Side-chain changes in an antibody Fv against a DUF1450 protein

The target is a DUF1450 domain-containing protein from unclassified Candidatus Arthromitus, possibly a single domain of it: MKKIDICESNFALGTDKVVEELEKSNEFEVEVHGCLGYCGECCESLFVLLDGKMIAADSPEKLLEEINNNK

The starting Fv, numbered sequentially along each chain, is: VH: EVQLVESGGGLVQPGGSLRLSCAASGFTISKVYMHWVRQAPGKGLEWVASIDLRRGSTYYADSVKGRFTISADTSKNTAYLQMNSLRAEDTAVYYCARLATLLGDDYWGQGTLVTVSS VL: DIQMTQSPSSLSASVGDRVTITCRASQSISNYLAWYQQKPGKAPKLLIYSASRLASGVPSRFSGSRSGTDFTLTISSLQPEDFATYYCQQSESNEYTFGQGTKVEIK

This is the structural model for those sequences.
């Protein structure tokens, strides 16, 4: 099972919708973290870490599409 | 290996009660959605209930609202369906499932038969 | 609640035929549409999720498409193992409605 790590501060950009969709799936173990270590220059777009690899997009729909393409 | 194993089905009279269990293995239910889906003999699939275990929200089909309660015990990694005021039309095989949405993969148990008859 | 109208309710086909099954949603469901296959005595199995994405291990002869609220499952060249009942299922609402099913039988 692949792991997705998400920064809680990114919820302001809409990644909370992404977390909800990920939690409906059986494909991922999802962990939400505080805004430590990932918040620097990356807080201007939606992102997740898929097995440590950054996947980013400019909307929740596009981020889910990118996750599907890179899984 | 992910498995879902239903139990608790059987014969019950109209107006009676039954509690179904769904034991999960190969994953932890504490942050996921779990579903019950039923299929009457010779009929199609009918979604019955869902639980969002992260948020504690529950959802029910209109046909079972007020009579059925979905719940879970995360310490036992088990979901439940409490069925009260049973009717003949509740006769079905009941599946515990994880259903697909915008992301793939599903898991289903083997089903447990509930028969409501005099 | 969202109603899913699936057609046809049954069809007869031969190995090698192209088979098309449709579902219509009573309102917009975006891409929240899945297709399941069920064989007698077995639990359903996912074929298509997000309207058009193949589930893991599903042969490429299966495809899904969307036009507005109309969704189509296509089997490009029917195989002996494809004789089964097929269901669409919406997940846009928290009420996860299924279509009534389409039985694909040997001609």
């Amino acid at each position: 099972m692949k792991k997705i790590d998400i920064c809680e501060s990114n919820f302001a950009l809409g990644t909370d919708k992404v977390v909800e969709e990920l939690e409906k799936s059986n494909e991922f173990e999802v962990e939400v973290h505080g805004c430590l270590g990932y918040c620097g220059e990356c807080c201007e777009s939606l992102f997740v870490l898929l097995d440590g690899k950054m996947i980013a997009a400019d909307s929740p729909e596009k981020l889910l599409e990118e996750i599907n393409n890179n899984k | 290996e992910v498995q879902l194993v239903e139990s608790g089905g059987g014969l019950v009279q109209p107006g009676g009660s039954l509690r179904l269990s769904c034991a999960a293995s190969g994953f932890t239910i504490s942050k996921v959605y779990m579903h019950w889906v039923r299929q009457a003999p010779g009929k199609g699939l009918e979604w019955v209930a869902s639980i969002d275990l992260r948020r504690g929200s529950t959802y029910y089909a209109d046909s079972v609202k007020g009579r059925f309660t979905i719940s879970a015990d995360t310490s036992k990694n088990t979901a439940y369906l409490q069925m009260n005021s049973l009717r003949a039309e509740d006769t079905a095989v009941y599946y515990c499932a994880r259903l697909a949405t915008l992301l793939g993969d599903d898991y289903w148990g083997q089903g447990t038969l509930v028969t409501v008859s005099s | 609640d969202i109603q899913m109208t699936q057609s046809p309710s049954s069809l007869s086909a031969s190995v090698g035929d192209r088979v098309t099954i449709t579902c219509r949603a009573s309102q917009s469901i975006s891409n929240y549409l899945a297709w399941y296959q069920q064989k007698p005595g077995k639990a359903p199995k996912l074929l298509i999720y997000s309207a058009s994405r193949l589930a893991s291990g599903v042969p490429s002869r299966f495809s899904g498409s969307r036009s507005g609220t109309d969704f189509t499952l296509t089997i490009s060249s029917l195989q002996p193992e494809d004789f089964a009942t097929y269901y669409c299922q919406q997940s846009e609402s928290n009420e996860y409605t299924f279509g009534q099913g389409t039985k694909v039988e040997i001609k």

All structures and binding outcomes here come from computation, and none has been measured.

What heavy R98Q/light Y49I does, basically, is reduce predicted binding. Heavy Arg98, in CDR-H3, hydrogen-bonds to the target's Ser25 backbone and Asn26, while framework residue light Tyr49 hydrogen-bonds to target Lys71. Glutamine is shorter than arginine and isoleucine has no hydroxyl, so either could cost a bond, but the variant's pose is too uncertain to tell.

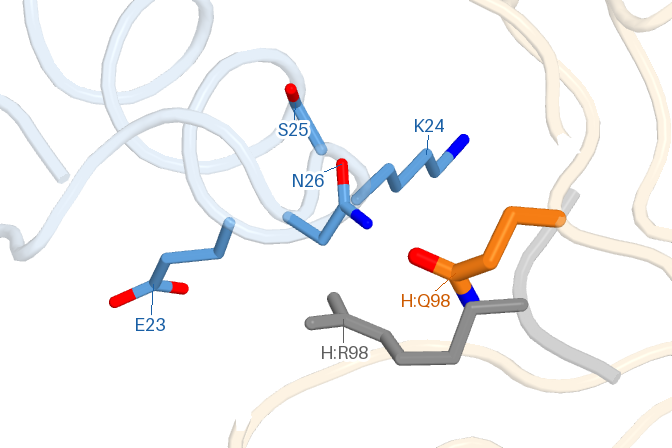
Heavy R98Q near target Lys24, Ser25 and Asn26, with the old side chain gray, the new one orange and target residues blue. In every panel, a dashed line is a polar contact in that particular model; the text follows the consensus of the predictions, so the two can differ.

If we introduce light R53N/Y96W, what we expect is looser binding. Light Arg53, in CDR-L2, rests against target Asn68 and hydrogen-bonds to Asn69, and light Tyr96, in CDR-L3, only grazes target Lys24. One side chain shrinks and the other grows, but neither can be placed reliably, so the cause stays open.

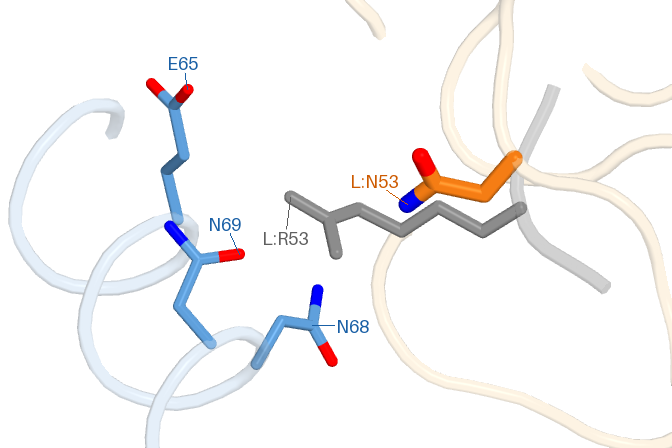
Light R53N beside target Glu65, Asn68 and Asn69.

Next comes heavy A100S/light R53S, and predicted affinity worsens. Heavy Ala100, in CDR-H3, has no stable target contact to lose, while serine is probably too short to reproduce the contacts of light Arg53. Without a dependable pose we cannot blame either change, and the starting design remains the running best.

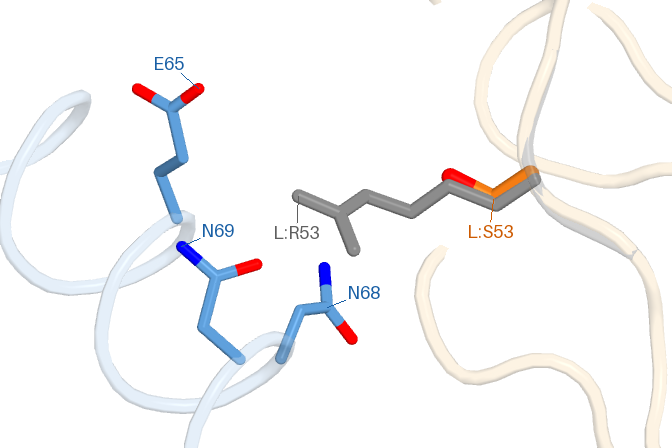
Light R53S, overlaid on the earlier design's pose, with target Glu65, Asn68 and Asn69.

For heavy Y33W/R98T, predicted affinity improves over the running best. Heavy Trp33, in CDR-H1, lies against target Lys24 as the tyrosine did. Heavy Thr98 gives up the arginine's contacts, and heavy Gly104 and Asp105 lose backbone hydrogen bonds to target Ser25 and Asn26. The broader indole may cover the lysine's hydrocarbon stem better, and an unfavorable approach of heavy Asp105 to target Glu27 disappears, though neither explanation is tested alone. Both changes carry forward.

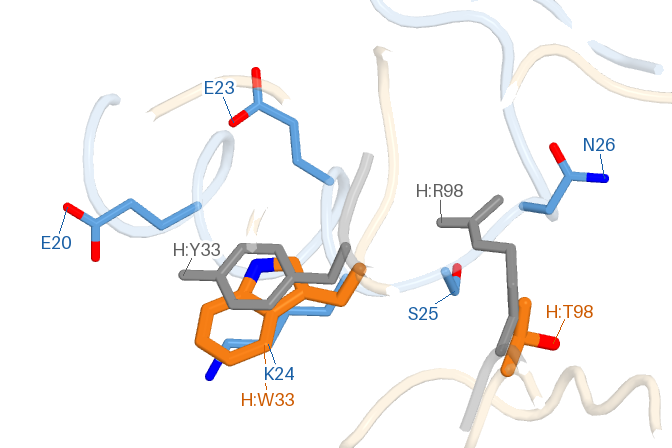
Heavy Y33W/R98T with target Glu20, Glu23, Lys24, Ser25 and Asn26.

Heavy L102F/G104P is predicted to be an affinity-reducing variant. Both positions bind through the CDR-H3 backbone: heavy Leu102 to target Glu21 and Asn68, and heavy Gly104 to target Glu27. The leucine also leans on Glu21. Proline lacks an amide hydrogen and restricts the backbone, while phenylalanine adds rigid bulk. Either might disturb the loop, but no clear pose emerges to confirm it.

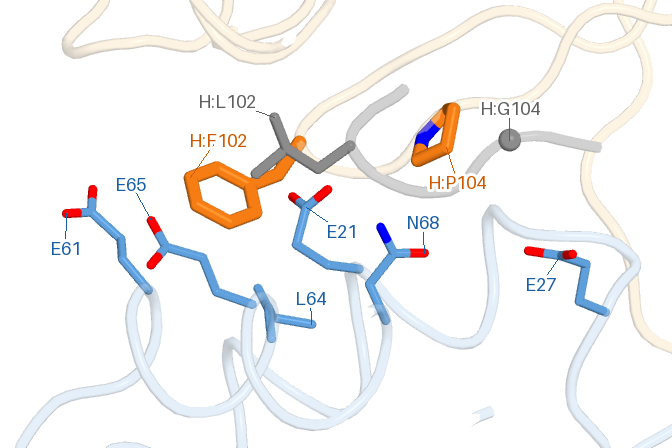
Heavy L102F/G104P among target Glu21, Glu27, Leu64 and Asn68.

In the modelled complex, heavy Y107W/light R53K binds far less favorably than the running best. Heavy Tyr107, at the end of CDR-H3, only brushes target Asn26. Lysine keeps the charge of light Arg53, though not the flat guanidinium group available for contacts with target Asn68 and Asn69. The new arrangement is unresolved, and the old contacts do not explain so large a drop.

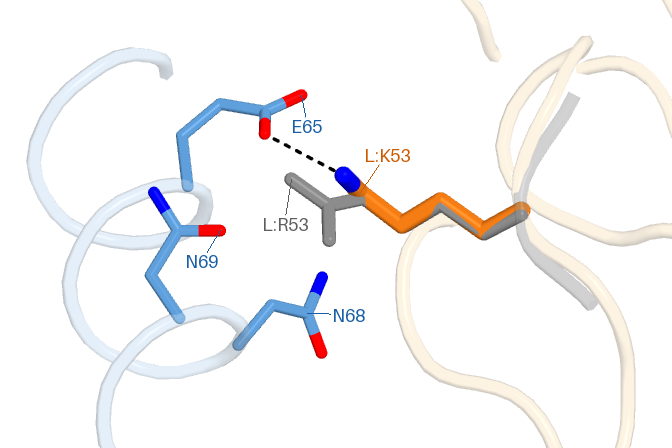
Light R53K near target Glu65, Asn68 and Asn69.

What heavy L102M/L103Y does is leave predicted binding about as it was. Heavy Met102 keeps the leucine's contacts. Heavy Leu103 sits against target Leu22 and Phe28, and tyrosine extends this to Ser25, Leu64, Ile67 and Asn68, with a hydrogen bond to the Leu64 backbone. Meanwhile, light Tyr32 loses its bond to target Glu21. Wider contact brings no net gain here, and neither change is kept.

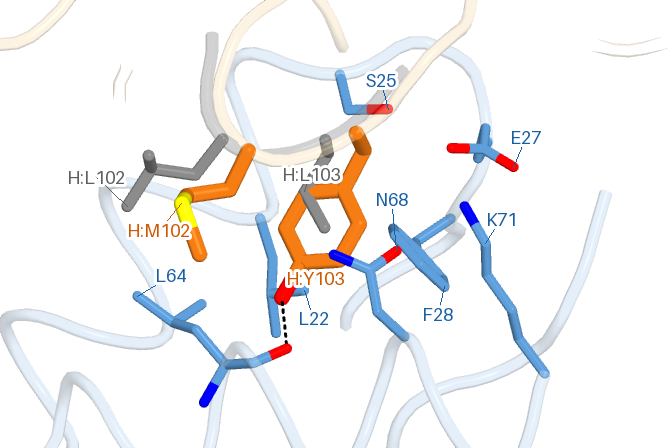
Heavy L102M/L103Y with target Leu22, Ser25, Phe28, Leu64 and Asn68.

If we introduce heavy R54N/L102M, the model gives much tighter binding. In CDR-H2, heavy Asn54 still touches target Glu23 but gives up the arginine's salt bridge. Heavy Met102 shifts from target Glu21 to Leu64, a good partner for a flexible nonpolar chain, and retains its backbone bond to Asn68. Heavy Trp33 gains contact with target Glu20, and heavy Ala100 with Ser25.

Better packing may outweigh the lost salt bridge, the lost bonds from heavy Thr101 and light Tyr32 to target Glu21, and the new proximity of heavy Asp52 to target Glu23. Methionine also appeared in the preceding neutral variant, so the credit belongs to the pair, which enters the running best.

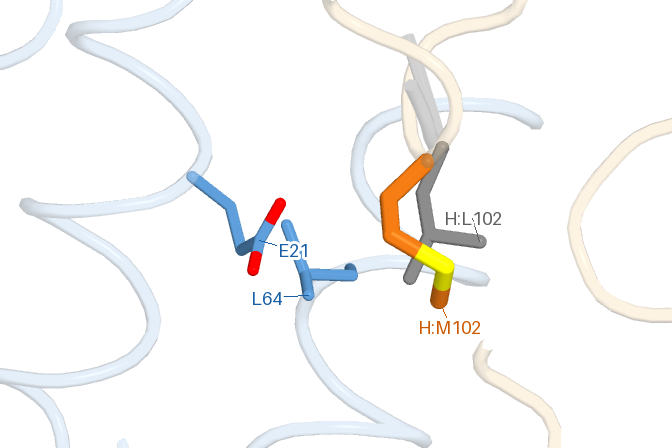
Heavy L102M beside target Glu21 and Leu64.

With heavy F27I/light Y32L, computed affinity worsens sharply. Heavy Phe27, in CDR-H1, contacts target Asn26. Light Tyr32, in CDR-L1, lies against target Glu21 and Glu61 and hydrogen-bonds to the latter. Both rings and the hydroxyl are removed, which plausibly weakens two separate patches, although the variant cannot be positioned with confidence.

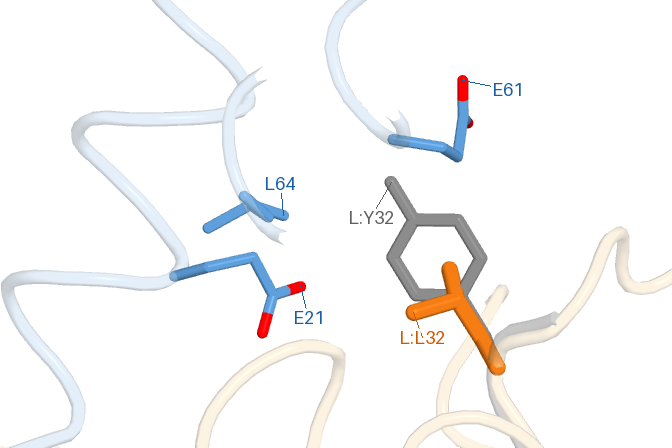
Light Y32L, superimposed on the earlier design's pose, with target Glu21, Glu61 and Leu64.

For heavy W33E/L103E, predicted affinity shows a steep decline from the running best. Heavy Trp33 covers target Glu20, Glu23 and Lys24, and heavy Leu103 nestles against target Leu22, Ser25 and Phe28. The new pose is uncertain, but we can infer two problems: a negative charge beside two glutamates, and another against a largely nonpolar patch.

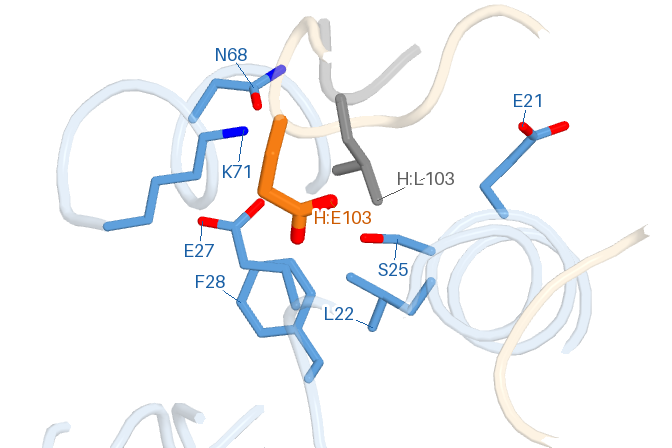
Heavy L103E, placed on the earlier design's pose, near target Leu22, Ser25 and Phe28.

Heavy V32I/light Y32D is predicted to be a strongly affinity-reducing variant. Heavy Val32, in CDR-H1, only skims target Glu23, Ser25 and Asn26. Aspartate at light 32 replaces a hydrogen-bonding ring with a charge that target Glu21 and Glu61 should repel. That is a plausible cause, though we have no trustworthy pose and cannot rule out the isoleucine.

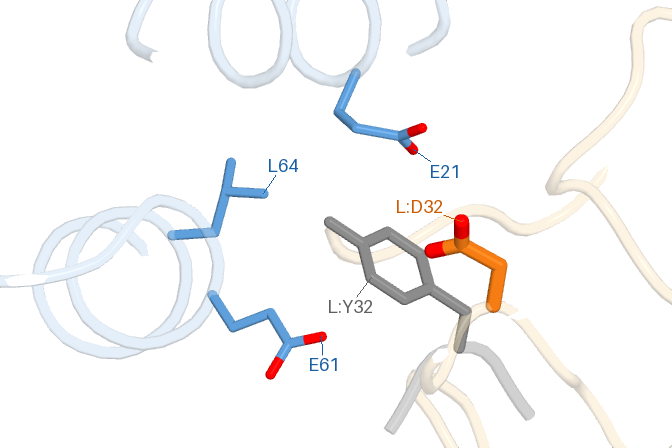
Light Y32D near target Glu21, Glu61 and Leu64.

In the modelled complex, heavy Y107N/light Y96F binds less favorably than the running best. Heavy 107 has only a glancing contact with target Asn26 before and after. Light Tyr96 by now hydrogen-bonds to target Lys24, which phenylalanine cannot do. The missing hydroxyl may matter, but heavy-chain contacts around target Glu23, Lys24 and Ser25 also rearrange.

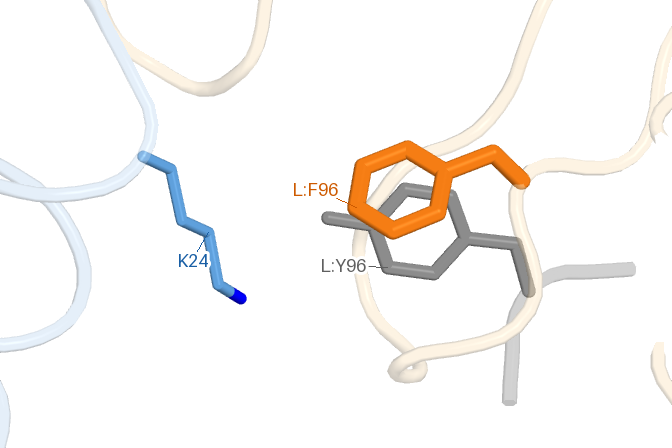
Light Y96F beside target Lys24.

What heavy L103F/light N31S does is lower predicted binding. Heavy Phe103 keeps the leucine's packing partners and adds target Glu21, Leu64, Ile67 and Asn68, but loses the backbone bond to Lys71. Light 31, in CDR-L1, stays marginal near target Glu61, while heavy Asn54 and Ala100 lose their packing. The ring may nudge the loops out of place. As with tyrosine, a larger footprint at heavy 103 comes without a better result.

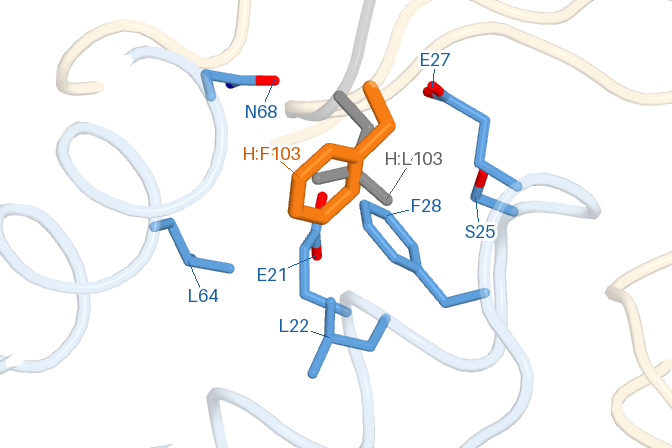
Heavy L103F among target Glu21, Leu22, Phe28, Leu64 and Asn68.

If we introduce heavy A100G/light R53G, the prediction is tighter binding. Heavy Gly100 trades the alanine's packing on target Lys24 and Ser25 for a backbone-to-backbone hydrogen bond with Lys24, perhaps because removing the methyl lets the loop settle closer. Heavy Thr98 gains a bond to target Asn26, and heavy Leu103 reaches Glu21. Light Gly53 makes no lasting contact, but light Tyr49 now lies against target Asn68.

Light Arg53 is therefore dispensable in this setting, so its removal need not explain the earlier losses. Both glycines carry forward.

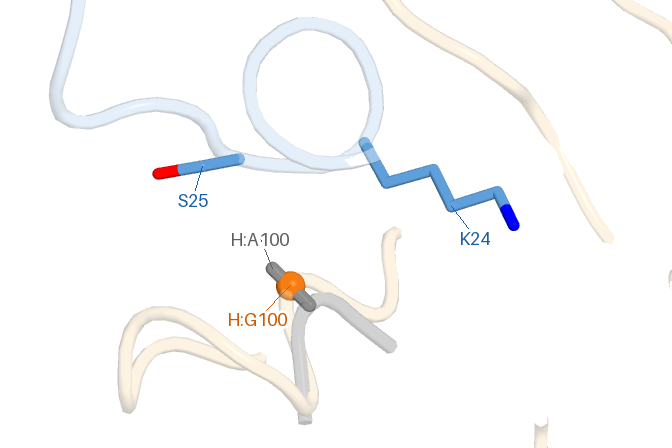
Heavy A100G beside target Lys24 and Ser25.

With light Y32F/Y49W, predicted affinity worsens greatly. Light Phe32 still lies against target Lys17, Glu21 and Glu61 but loses the hydrogen bond to Glu61, even as light Ser30 gains one. Light Trp49 keeps the contact with target Asn68, while heavy Thr98 and Asp105 lose their bonds to target Asn26. All three replacements of light Tyr32 remove its hydroxyl and fare badly, which suggests it matters, though each comes with a second change.

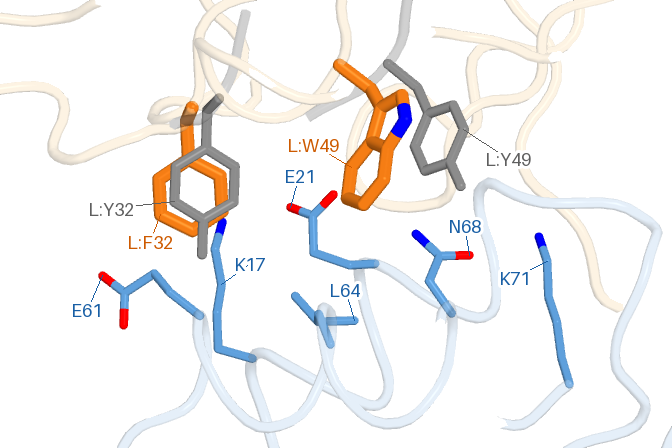
Light Y32F/Y49W with target Lys17, Glu21, Glu61 and Asn68.

For heavy R55I/Y107W, computed affinity falls far below the running best. Heavy Arg55, in CDR-H2, forms a salt bridge with target Glu23, whereas isoleucine makes no sustained contact. Heavy Trp107 touches target Asn26 more lightly than the tyrosine does. Heavy Asn54 gains a bond to target Glu23, apparently too little to compensate. Losing the remaining salt bridge there is a plausible cause, but Y107W also appears in an earlier large decline.

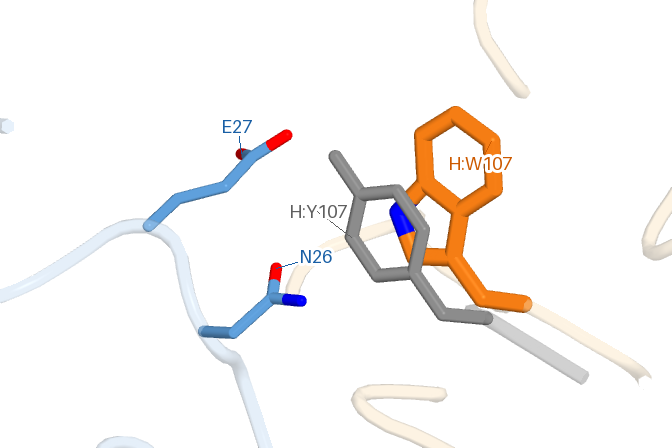
Heavy Y107W near target Asn26 and Glu27.

The best design overall carries heavy Y33W/R54N/R98T/A100G/L102M and light R53G. It has a confidently modelled interface and is predicted to bind far better than the start: VH: EVQLVESGGGLVQPGGSLRLSCAASGFTISKVWMHWVRQAPGKGLEWVASIDLNRGSTYYADSVKGRFTISADTSKNTAYLQMNSLRAEDTAVYYCATLGTMLGDDYWGQGTLVTVSS VL: DIQMTQSPSSLSASVGDRVTITCRASQSISNYLAWYQQKPGKAPKLLIYSASGLASGVPSRFSGSRSGTDFTLTISSLQPEDFATYYCQQSESNEYTFGQGTKVEIK

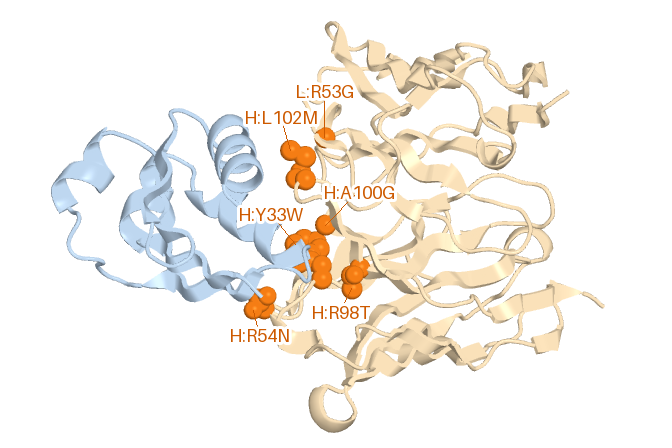
The whole final complex, with the target pale blue, the binder pale orange and side chains that differ from the start as orange spheres.

Since every variant pairs two changes, the preferences of single positions remain inferences. The predictions favor nonpolar side chains of moderate size on the target's hydrophobic patch: leucine at heavy 103 against Leu22, Phe28 and Leu64, and methionine at heavy 102 against Leu64. Along the target helix from Glu20 to Lys24, they favor a broad tryptophan at heavy 33, glycine at heavy 100 for a backbone bond, and arginine at heavy 55 beside a neutral asparagine at heavy 54.

They also favor hydroxyl groups, with light Tyr32 bonding to target Glu61, light Tyr96 to Lys24 and heavy Thr98 to Asn26. Glycine is acceptable at light 53, with light Tyr49 covering target Asn68. They argue against new acidic residues at heavy 33, heavy 103 or light 32, against proline at heavy 104, and against larger rings at heavy 102, 103 or 107 and light 49, even where a ring touches more of the target.